The target is an HTH tetR-type domain-containing protein from Bacillales.

Target sequence: MSPREDQQSRKQHILEAAAVLFAERGYYKTTTADVARAVGVTQPYVFHFFKSKEELYLAVLEQASKQIYYAFESVEARPEELKESLGLAFAKLLETHRNEILLVMMSYAIPEPAVREFTRQCFDVVYDRLKARFEQAGFPNPGNEASAFIGTGLVISLSESVGLSKLLPWC

Starting minibinder: MKSAAARRTLRAHLAFIAYAIETDGGADLSPEERRRELRRRARRLYKRHGIDFTDEDIEEVLRER

Co-folded model of the target and the binder:
């Protein structure tokens, strides 16, 4: 493994460990020292890649948000199946990247200004892209469809996070 | 029997199908009709995409309230 590939692999390991710890302990109780210990490196080594806990946390969120953008962008579906197909893409992400996706979906609860601004921008992008997909598919109220889709994702995320399946709408 | 992860995926996806039914003008459907439509849409989509969720998998999740 080349030095560059080794460095990128170690950065990714830090991000993966951080996602687990932030999901298990929350933003405020997790420290970069905890992350360093989980990876088996020193805290200064973590600081080589991420200059603060906030920077590390935002990097976890940014990586997860890109997976969401890519997953929705990759959906090819007939108009009458578009909602279900986008929903399947999100559901698969919850299976494969659970911690990261739930962190994004619940990031609005962290009152730090930089995190709120990132969260605002992330949902702004998701809304605009969903609206464009629904508009191109011929839906008469594509903004309402985007809002309802995001709302469904939030209810699912809450249901998954607290284990309360009766929140889900097929009852 | 599907894994716990697969069951969570199915549960999440069935919620999106239910949302689609409601927003596609399914407000007038009875609870029984909505459940039947949900199964119909799920089966069609999974067959088209080669996804291995059966009618029994769907019913098992729907019974878990």
């Amino acid at each position: 493994m080349s030095p560059r590939e080794d460095q990128q692999s170690r950065k990714q390991h830090i991000l993966e460990a951080a996602a687990v710890l932030f999901a298990e302990r929350g933003y405020y109780k997790t420290t970069t020292a905890d992350v360093a210990r989980a990876v088996g490196v020193t805290q200064p080594y973590v600081f080589h890649f991420f200059k603060s806990k906030e920077e590390l946390y935002l990097a976890v969120l940014e990586q997860a948000s890109k997976q969401i953008y890519y997953a929705f962008e990759s959906v090819e579906a007939r108009p009458e199946e578009l909602k279900e197909s986008l929903g399947l893409a999100f559901a698969k992400l919850l299976e494969t990247h659970r911690n990261e996706i739930l962190l994004v979906m619940m990031s609005y609860a962290i009152p730090e200004p930089a995190v709120r601004e990132f969260t605002r921008q992330c949902f702004d992008v998701v809304y605009d892209r969903l609206k464009a997909r629904f508009e191109q598919a011929g839906f008469p109220n594509p903004g309402n469809e985007a809002s309802a889709f995001i709302g469904t994702g939030l209810v699912i995320s809450l249901s998954e996070s607290v284990g309360l399946s009766k929140l889900l709408p097929w009852c | 029997m599907k894994s716990a992860a697969a069951r969570r995926t199915l549960r999440a996806h069935l919620a999106f199908i239910a949302y689609a039914i409601e927003t596609d003008g399914g407000a007038d459907l009875s609870p029984e009709e909505r459940r039947r439509e949900l199964r119909r849409r799920a089966r069609r989509l999974y067959k088209r995409h080669g996804i291995d969720f059966t009618d029994e998998d769907i019913e098992e999740v729907l019974r878990e309230r």

All structures and outcomes here are model predictions, and none has been checked by experiment.

## Round 1: L38->I

L38, in the binder's second helix, packed against the target's W170. With L38->I, the design ranked higher than the start and became the template, the basis for further changes. Isoleucine kept that contact, while the binder's R8 gained a salt bridge to the target's E95. The branched side chain may have fitted the tryptophan better, though the contacts did not settle the cause.

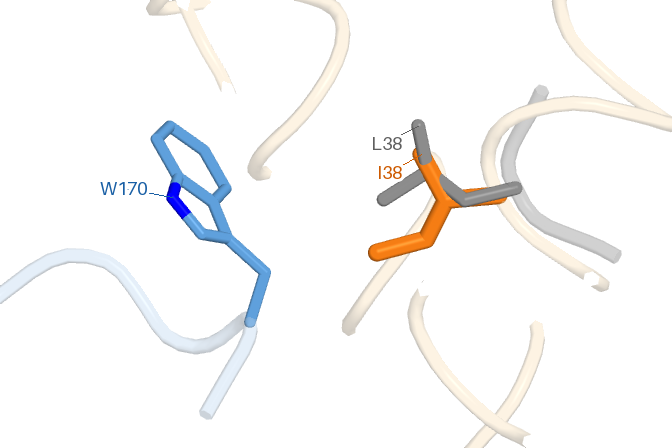
L38->I beside the target's W170, with the old side chain gray, the new one orange and the target blue. Here and below, any dashes link polar atoms that lie close in one sampled model; the text counts only contacts that most of the models share.

## Round 2: A15->L and R48->K

A15, in the binder's first helix, rested on the target's I156, and R48, in the second, formed a salt bridge with the target's E81. The pair A15->L and R48->K was predicted to bind far worse. Lysine kept the bridge, and leucine added the target's L168, P169 and W170. Crowding by leucine was plausible, but neither change was tried alone.

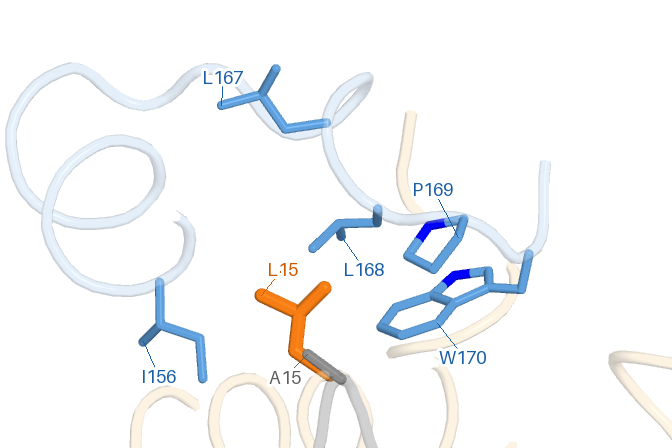
A15->L among target residues I156, L168, P169 and W170.

## Round 3: R11->M

R11->M replaced a first-helix arginine that lay against the target's L168 and W170. The result was inferior by the score. Methionine touched both residues, but the binder's R8 swapped the target's E95 for E160. Arginine may have suited this spot because it combines a greasy stem with a tip that favors water.

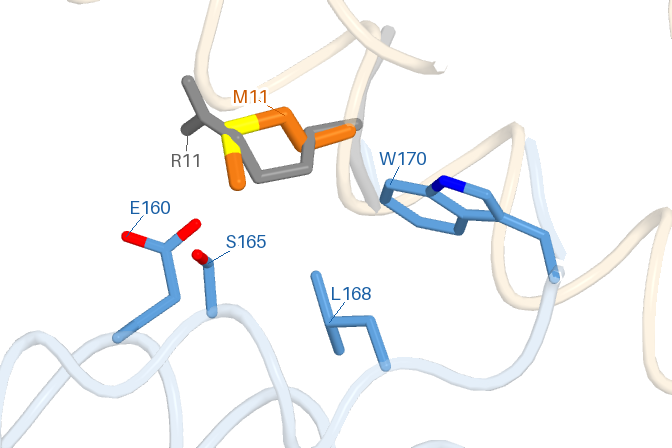
R11->M with target residues E160, S165, L168 and W170.

## Round 4: H13->I

The binder's H13, in the first helix, hydrogen-bonded to the backbone of the target's E84 and packed on G87 and L88. H13->I made binding less likely, by the model. Of those partners, isoleucine kept only L88. It cannot form side-chain hydrogen bonds, which probably accounted for part of the cost.

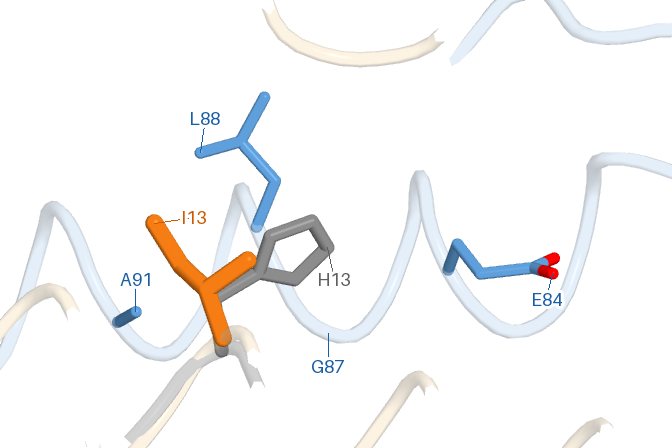
H13->I next to the target's E84, G87, L88 and A91.

## Round 5: I17->Q

One helical turn along, the binder's I17 packed against the target's E84. After I17->Q, the design ranked far lower. Glutamine still touched E84, so the local contacts did little to explain the drop. Isoleucine may also have supported the binder's own hydrophobic core, a job for which glutamine is poorly suited.

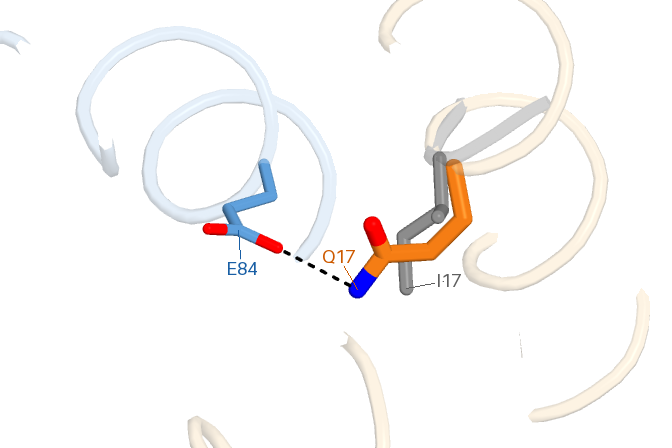
I17->Q beside the target's E84.

## Round 6: E22->P

E22, late in the binder's first helix, had no consistent partner on the target. E22->P was predicted to bind much worse. Proline found no partner either, and the neighboring T23 lost its hydrogen bond to the target's K83. Proline lacks the backbone NH that a helix needs, so it probably distorted this stretch.

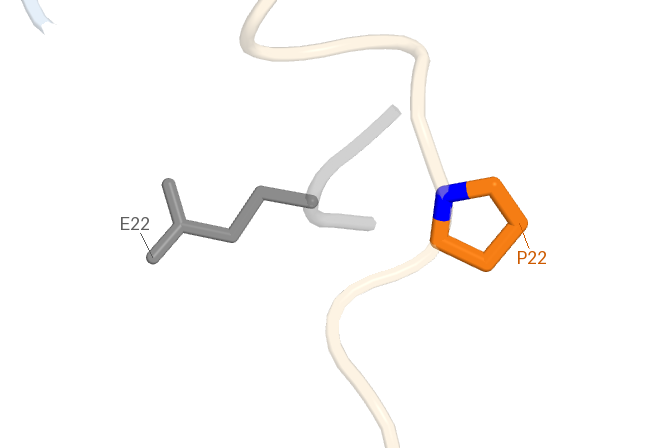
E22->P, with no target residue near enough to be drawn.

## Round 7: R8->W

Early in the first helix, the binder's R8 touched the target's E95 and E160, forming a salt bridge with E95 despite the positive R98 nearby. R8->W ranked lower than the template. Tryptophan retained only the packing on E160. Losing the bridge seemed to outweigh any relief from repulsion by R98.

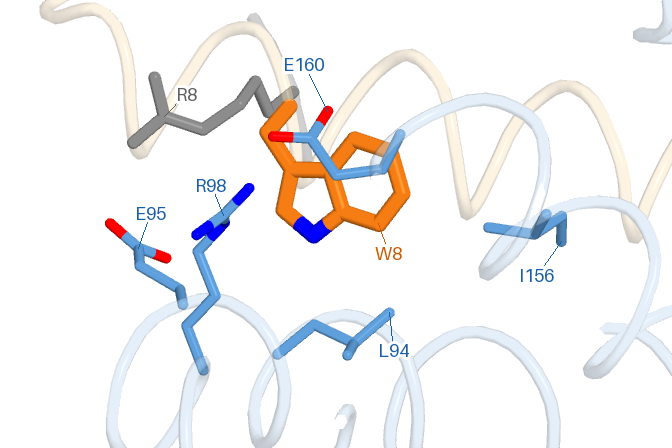
R8->W near the target's E95, R98 and E160.

## Round 8: H13->A and D24->S

H13->A and D24->S altered two polar residues of the binder's first helix. H13 had engaged the target's E84 backbone, G87 and L88, and D24 had formed a salt bridge with the target's K83. By the model, this variant was far less likely to bind. Alanine only grazed L88 and A91, and serine had no lasting contact. Both losses may have mattered, in unknown shares.

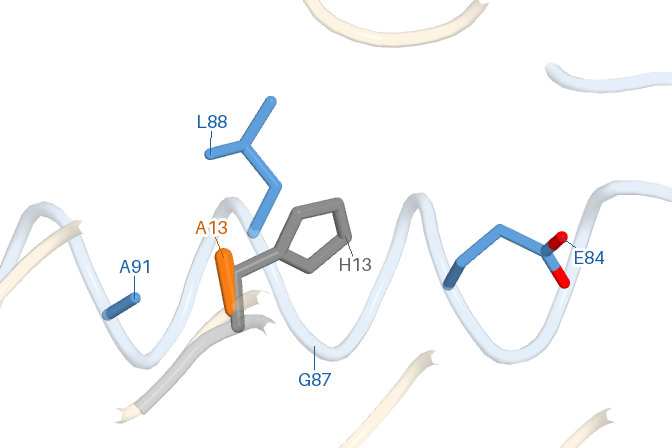
H13->A with target residues E84, G87, L88 and A91.

## Round 9: F16->W

F16, midway along the binder's first helix, sat in a pocket formed by the target's G87, F90, F149, T152 and I156. Predicted binding was worse with F16->W. Tryptophan kept those contacts, reached G153 and hydrogen-bonded to the G87 backbone. However, the binder's A12 came off I156 and its H13 off G87, suggesting that the larger ring displaced its neighbors.

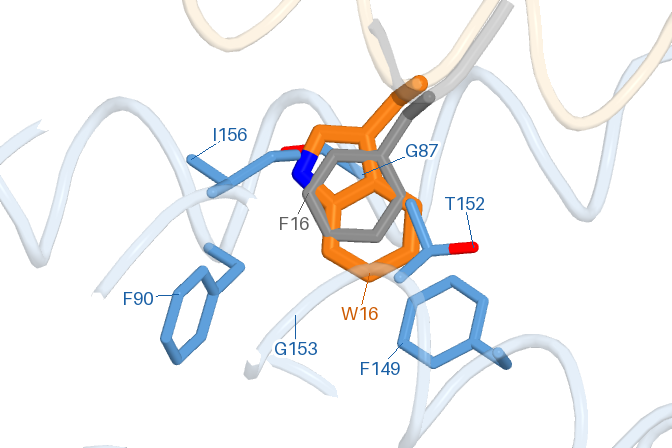
F16->W among the target's G87, F90, F149, T152, G153 and I156.

## Round 10: L45->Q

In the binder's second helix, L45 lay against the target's E81 and E84. L45->Q proved inferior by the score. Glutamine stayed on E84 and made hydrogen bonds to E81 and S85. Such bonds must compete with water, and they may not have repaid the loss of leucine's nonpolar surface.

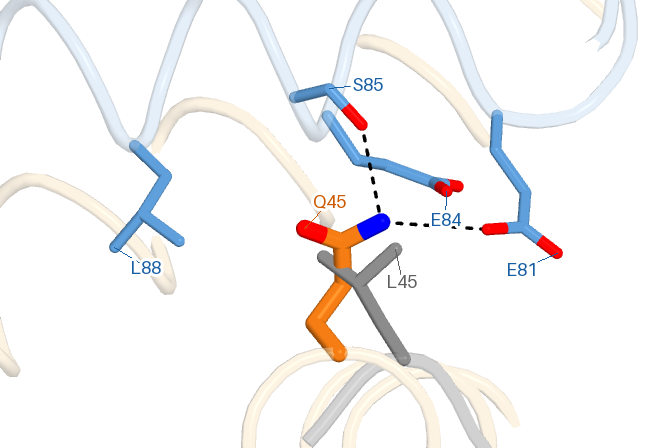
L45->Q facing the target's E81, E84, S85 and L88.

## Round 11: P31->A

P31, at the start of the binder's second helix, touched the target's terminal C171. P31->A ranked about level with the template and was not kept. Alanine made only a faint contact there and nothing else shifted, so this edge of the interface appeared to contribute little.

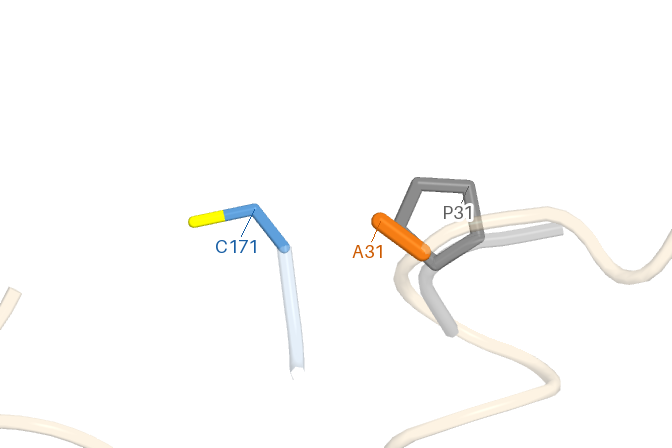
P31->A near the target's C171.

## Round 12: A5->H and Y19->F

In the binder's first helix, A5 brushed the target's E95 and Y19 packed on the target's T152. Together, A5->H and Y19->F left predicted binding essentially unchanged, and neither was carried forward. Histidine hydrogen-bonded to E95, and phenylalanine added V155 and P169. The binder's A12 and A20 lost contacts, which may have offset those gains.

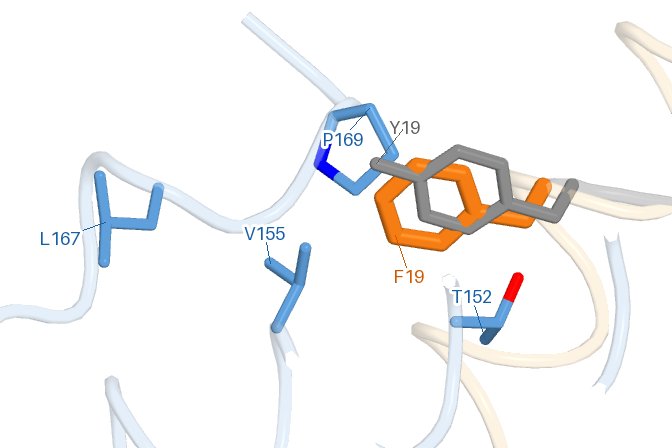
Y19->F with target residues T152, V155, L167 and P169.

## Round 13: F16->L

F16->L put a smaller, aliphatic side chain where the binder's ring had met the target's G87, F90, F149, T152 and I156. The design ranked lower. Leucine held most of these contacts but fell short of F90. It probably underfilled the pocket that tryptophan had seemed to crowd.

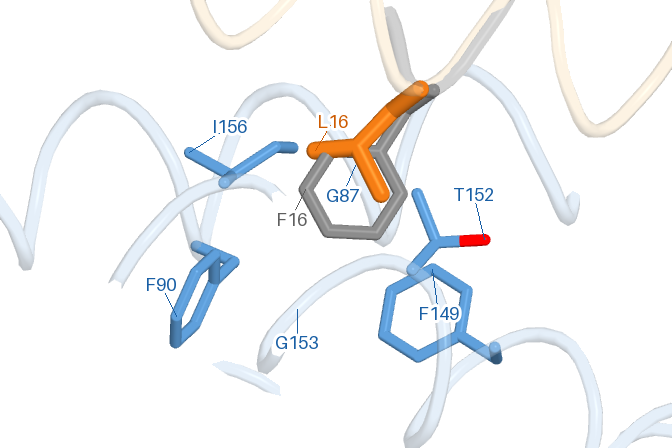
F16->L surrounded by the target's G87, F90, F149, T152, G153 and I156.

## Round 14: Y19->Q

The binder's Y19, whose only steady partner was the target's T152, was changed alone with Y19->Q. This version was predicted to bind better and became the template. Glutamine packed on both A148 and T152, and the backbone of the binder's A20 gained a hydrogen bond to the target's K83. A slimmer, flexible side chain may have let the helix settle more comfortably than either aromatic ring had.

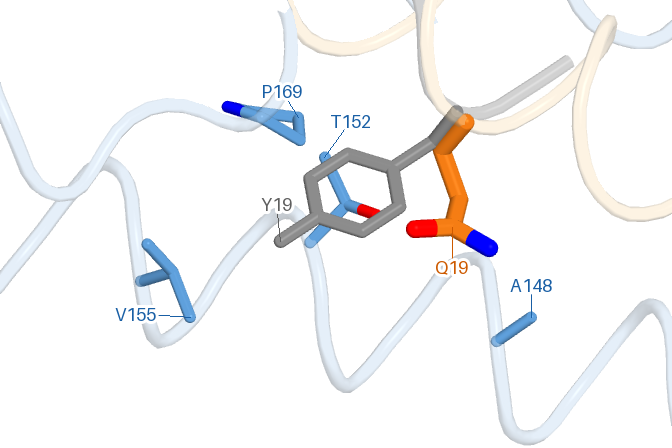
Y19->Q beside the target's A148, T152, V155 and P169.

## Round 15: F16->H

The binder's F16 still occupied the pocket lined by the target's F90, F149 and I156. With F16->H, the model judged binding much less likely. It could not place the binder reliably, so there were no new contacts to read. Histidine is flat too, but smaller and polar, and burying its nitrogens here was presumably costly.

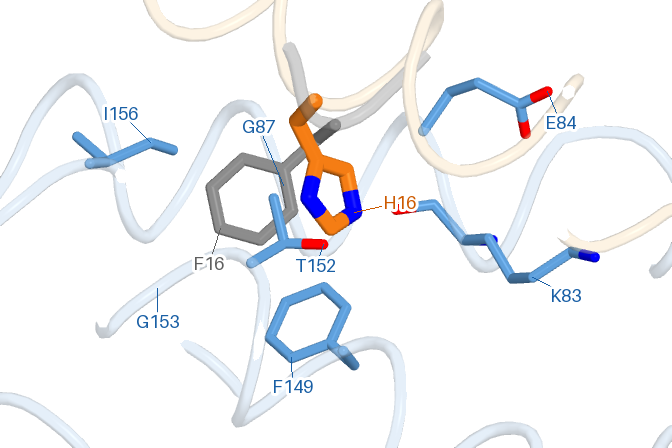
F16->H laid over the template's pose, near the target's G87, F149, T152 and I156.

## Round 16: F16->S

F16->S exchanged the same binder ring, packed between the target's G87, F90 and F149, for a short hydroxyl side chain. It was far inferior by the score. Again the model found no dependable arrangement of the complex. Serine would probably have left the hydrophobic pocket largely empty.

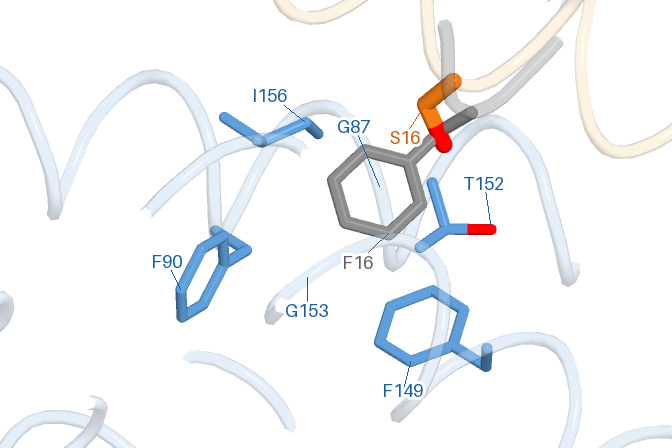
F16->S laid over the template's pose, among the target's G87, F90, F149, T152 and I156.

## Round 17: R11->F and F16->E

The binder's R11 lay on the target's L168 and W170, while F16 filled the pocket by F90 and F149. Combining R11->F with F16->E produced a design that ranked far lower, with no trustworthy docked structure. Given the other results at position 16, a charge in that pocket was the likelier cause, though the effect of R11->F could not be separated.

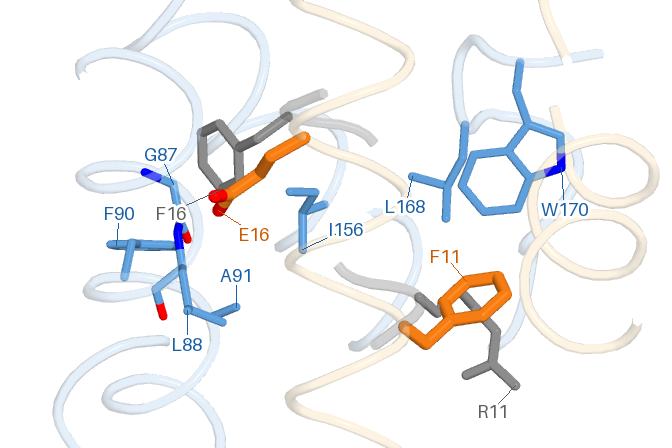
F16->E and R11->F laid over the template's pose, with the target's G87, F90, I156, L168 and W170.

## Round 18: E22->P and I38->L

The binder's E22 made no regular contact, and its I38 packed on the target's W170. E22->P with I38->L was predicted to bind far worse. Proline stayed clear of the target, leucine only skimmed W170, and the binder's A20 lost its backbone bond to the target's K83. Earlier single changes had disfavored both proline and leucine at these positions, so both probably contributed.

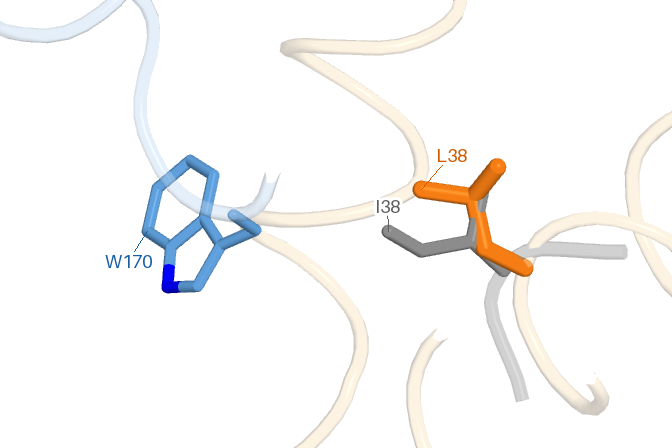
I38->L next to the target's W170.

## Round 19: E22->I and L45->F

E22->I replaced the binder glutamate that lacked a target partner, and L45->F replaced the leucine resting on the target's E81 and E84. The pair ranked higher and was kept. Isoleucine lightly touched the target's P169, while phenylalanine spread across E81, E84, S85 and L88. The binder's R35 also gained a hydrogen bond to the target's W170 backbone, and its H49 one to E81. The ring's wider coverage was a plausible cause, but neither change was isolated.

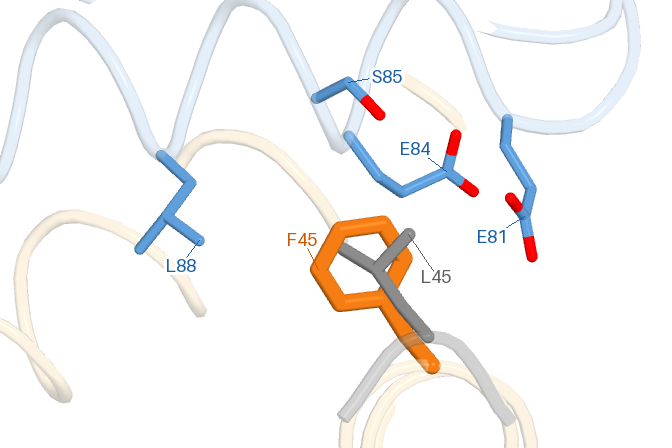
L45->F against the target's E81, E84, S85 and L88.

## The resulting design

The best design overall carried L38->I, Y19->Q, E22->I and L45->F. It ranked far higher than the start, and its interface was predicted with confidence.

Final sequence: MKSAAARRTLRAHLAFIAQAIITDGGADLSPEERRREIRRRARRFYKRHGIDFTDEDIEEVLRER

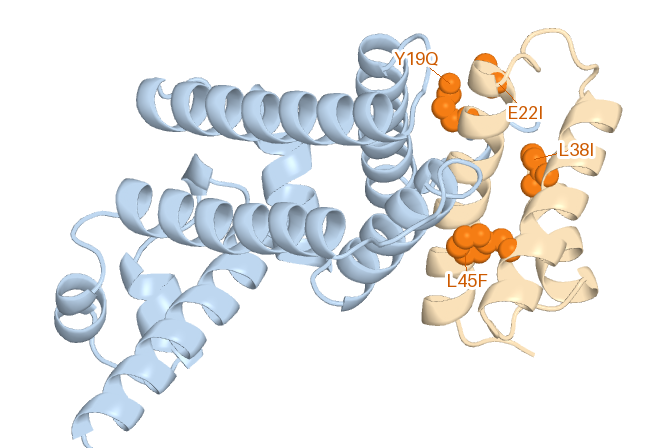
The whole complex, with the target pale blue, the binder pale orange and the side chains that differ from the start as orange spheres.

## What the target wants

The predictions favored a helix that placed phenylalanine at binder position 16, in the pocket formed by the target's G87, F90, F149, T152 and I156. Other hydrophobic side chains were worse there, and polar ones far worse. Around this anchor, the binder did best with histidine at 13 for the target's E84 backbone, isoleucine at 17, and glutamine at 19 against the target's A148 and T152. Alanine at 15 and aspartate at 24, which paired with the target's K83, also seemed worth keeping, although each was changed only alongside another residue.

On one flank, the model preferred the binder's R11 and I38 against the target's W170, with R8 nearby supplying a positive charge for the target's E95. On the other, it favored a hydrophobic side chain at binder position 45 over the target's E81 and E84. Phenylalanine did best there, in combination with isoleucine at 22.

The predictions argued against proline within the first helix, even at a position without target contact, and against polar replacements at binder positions 16, 17 and 45. Extra contacts alone were a poor guide, since tryptophan at 16 and glutamine at 45 both added hydrogen bonds yet were predicted to bind worse.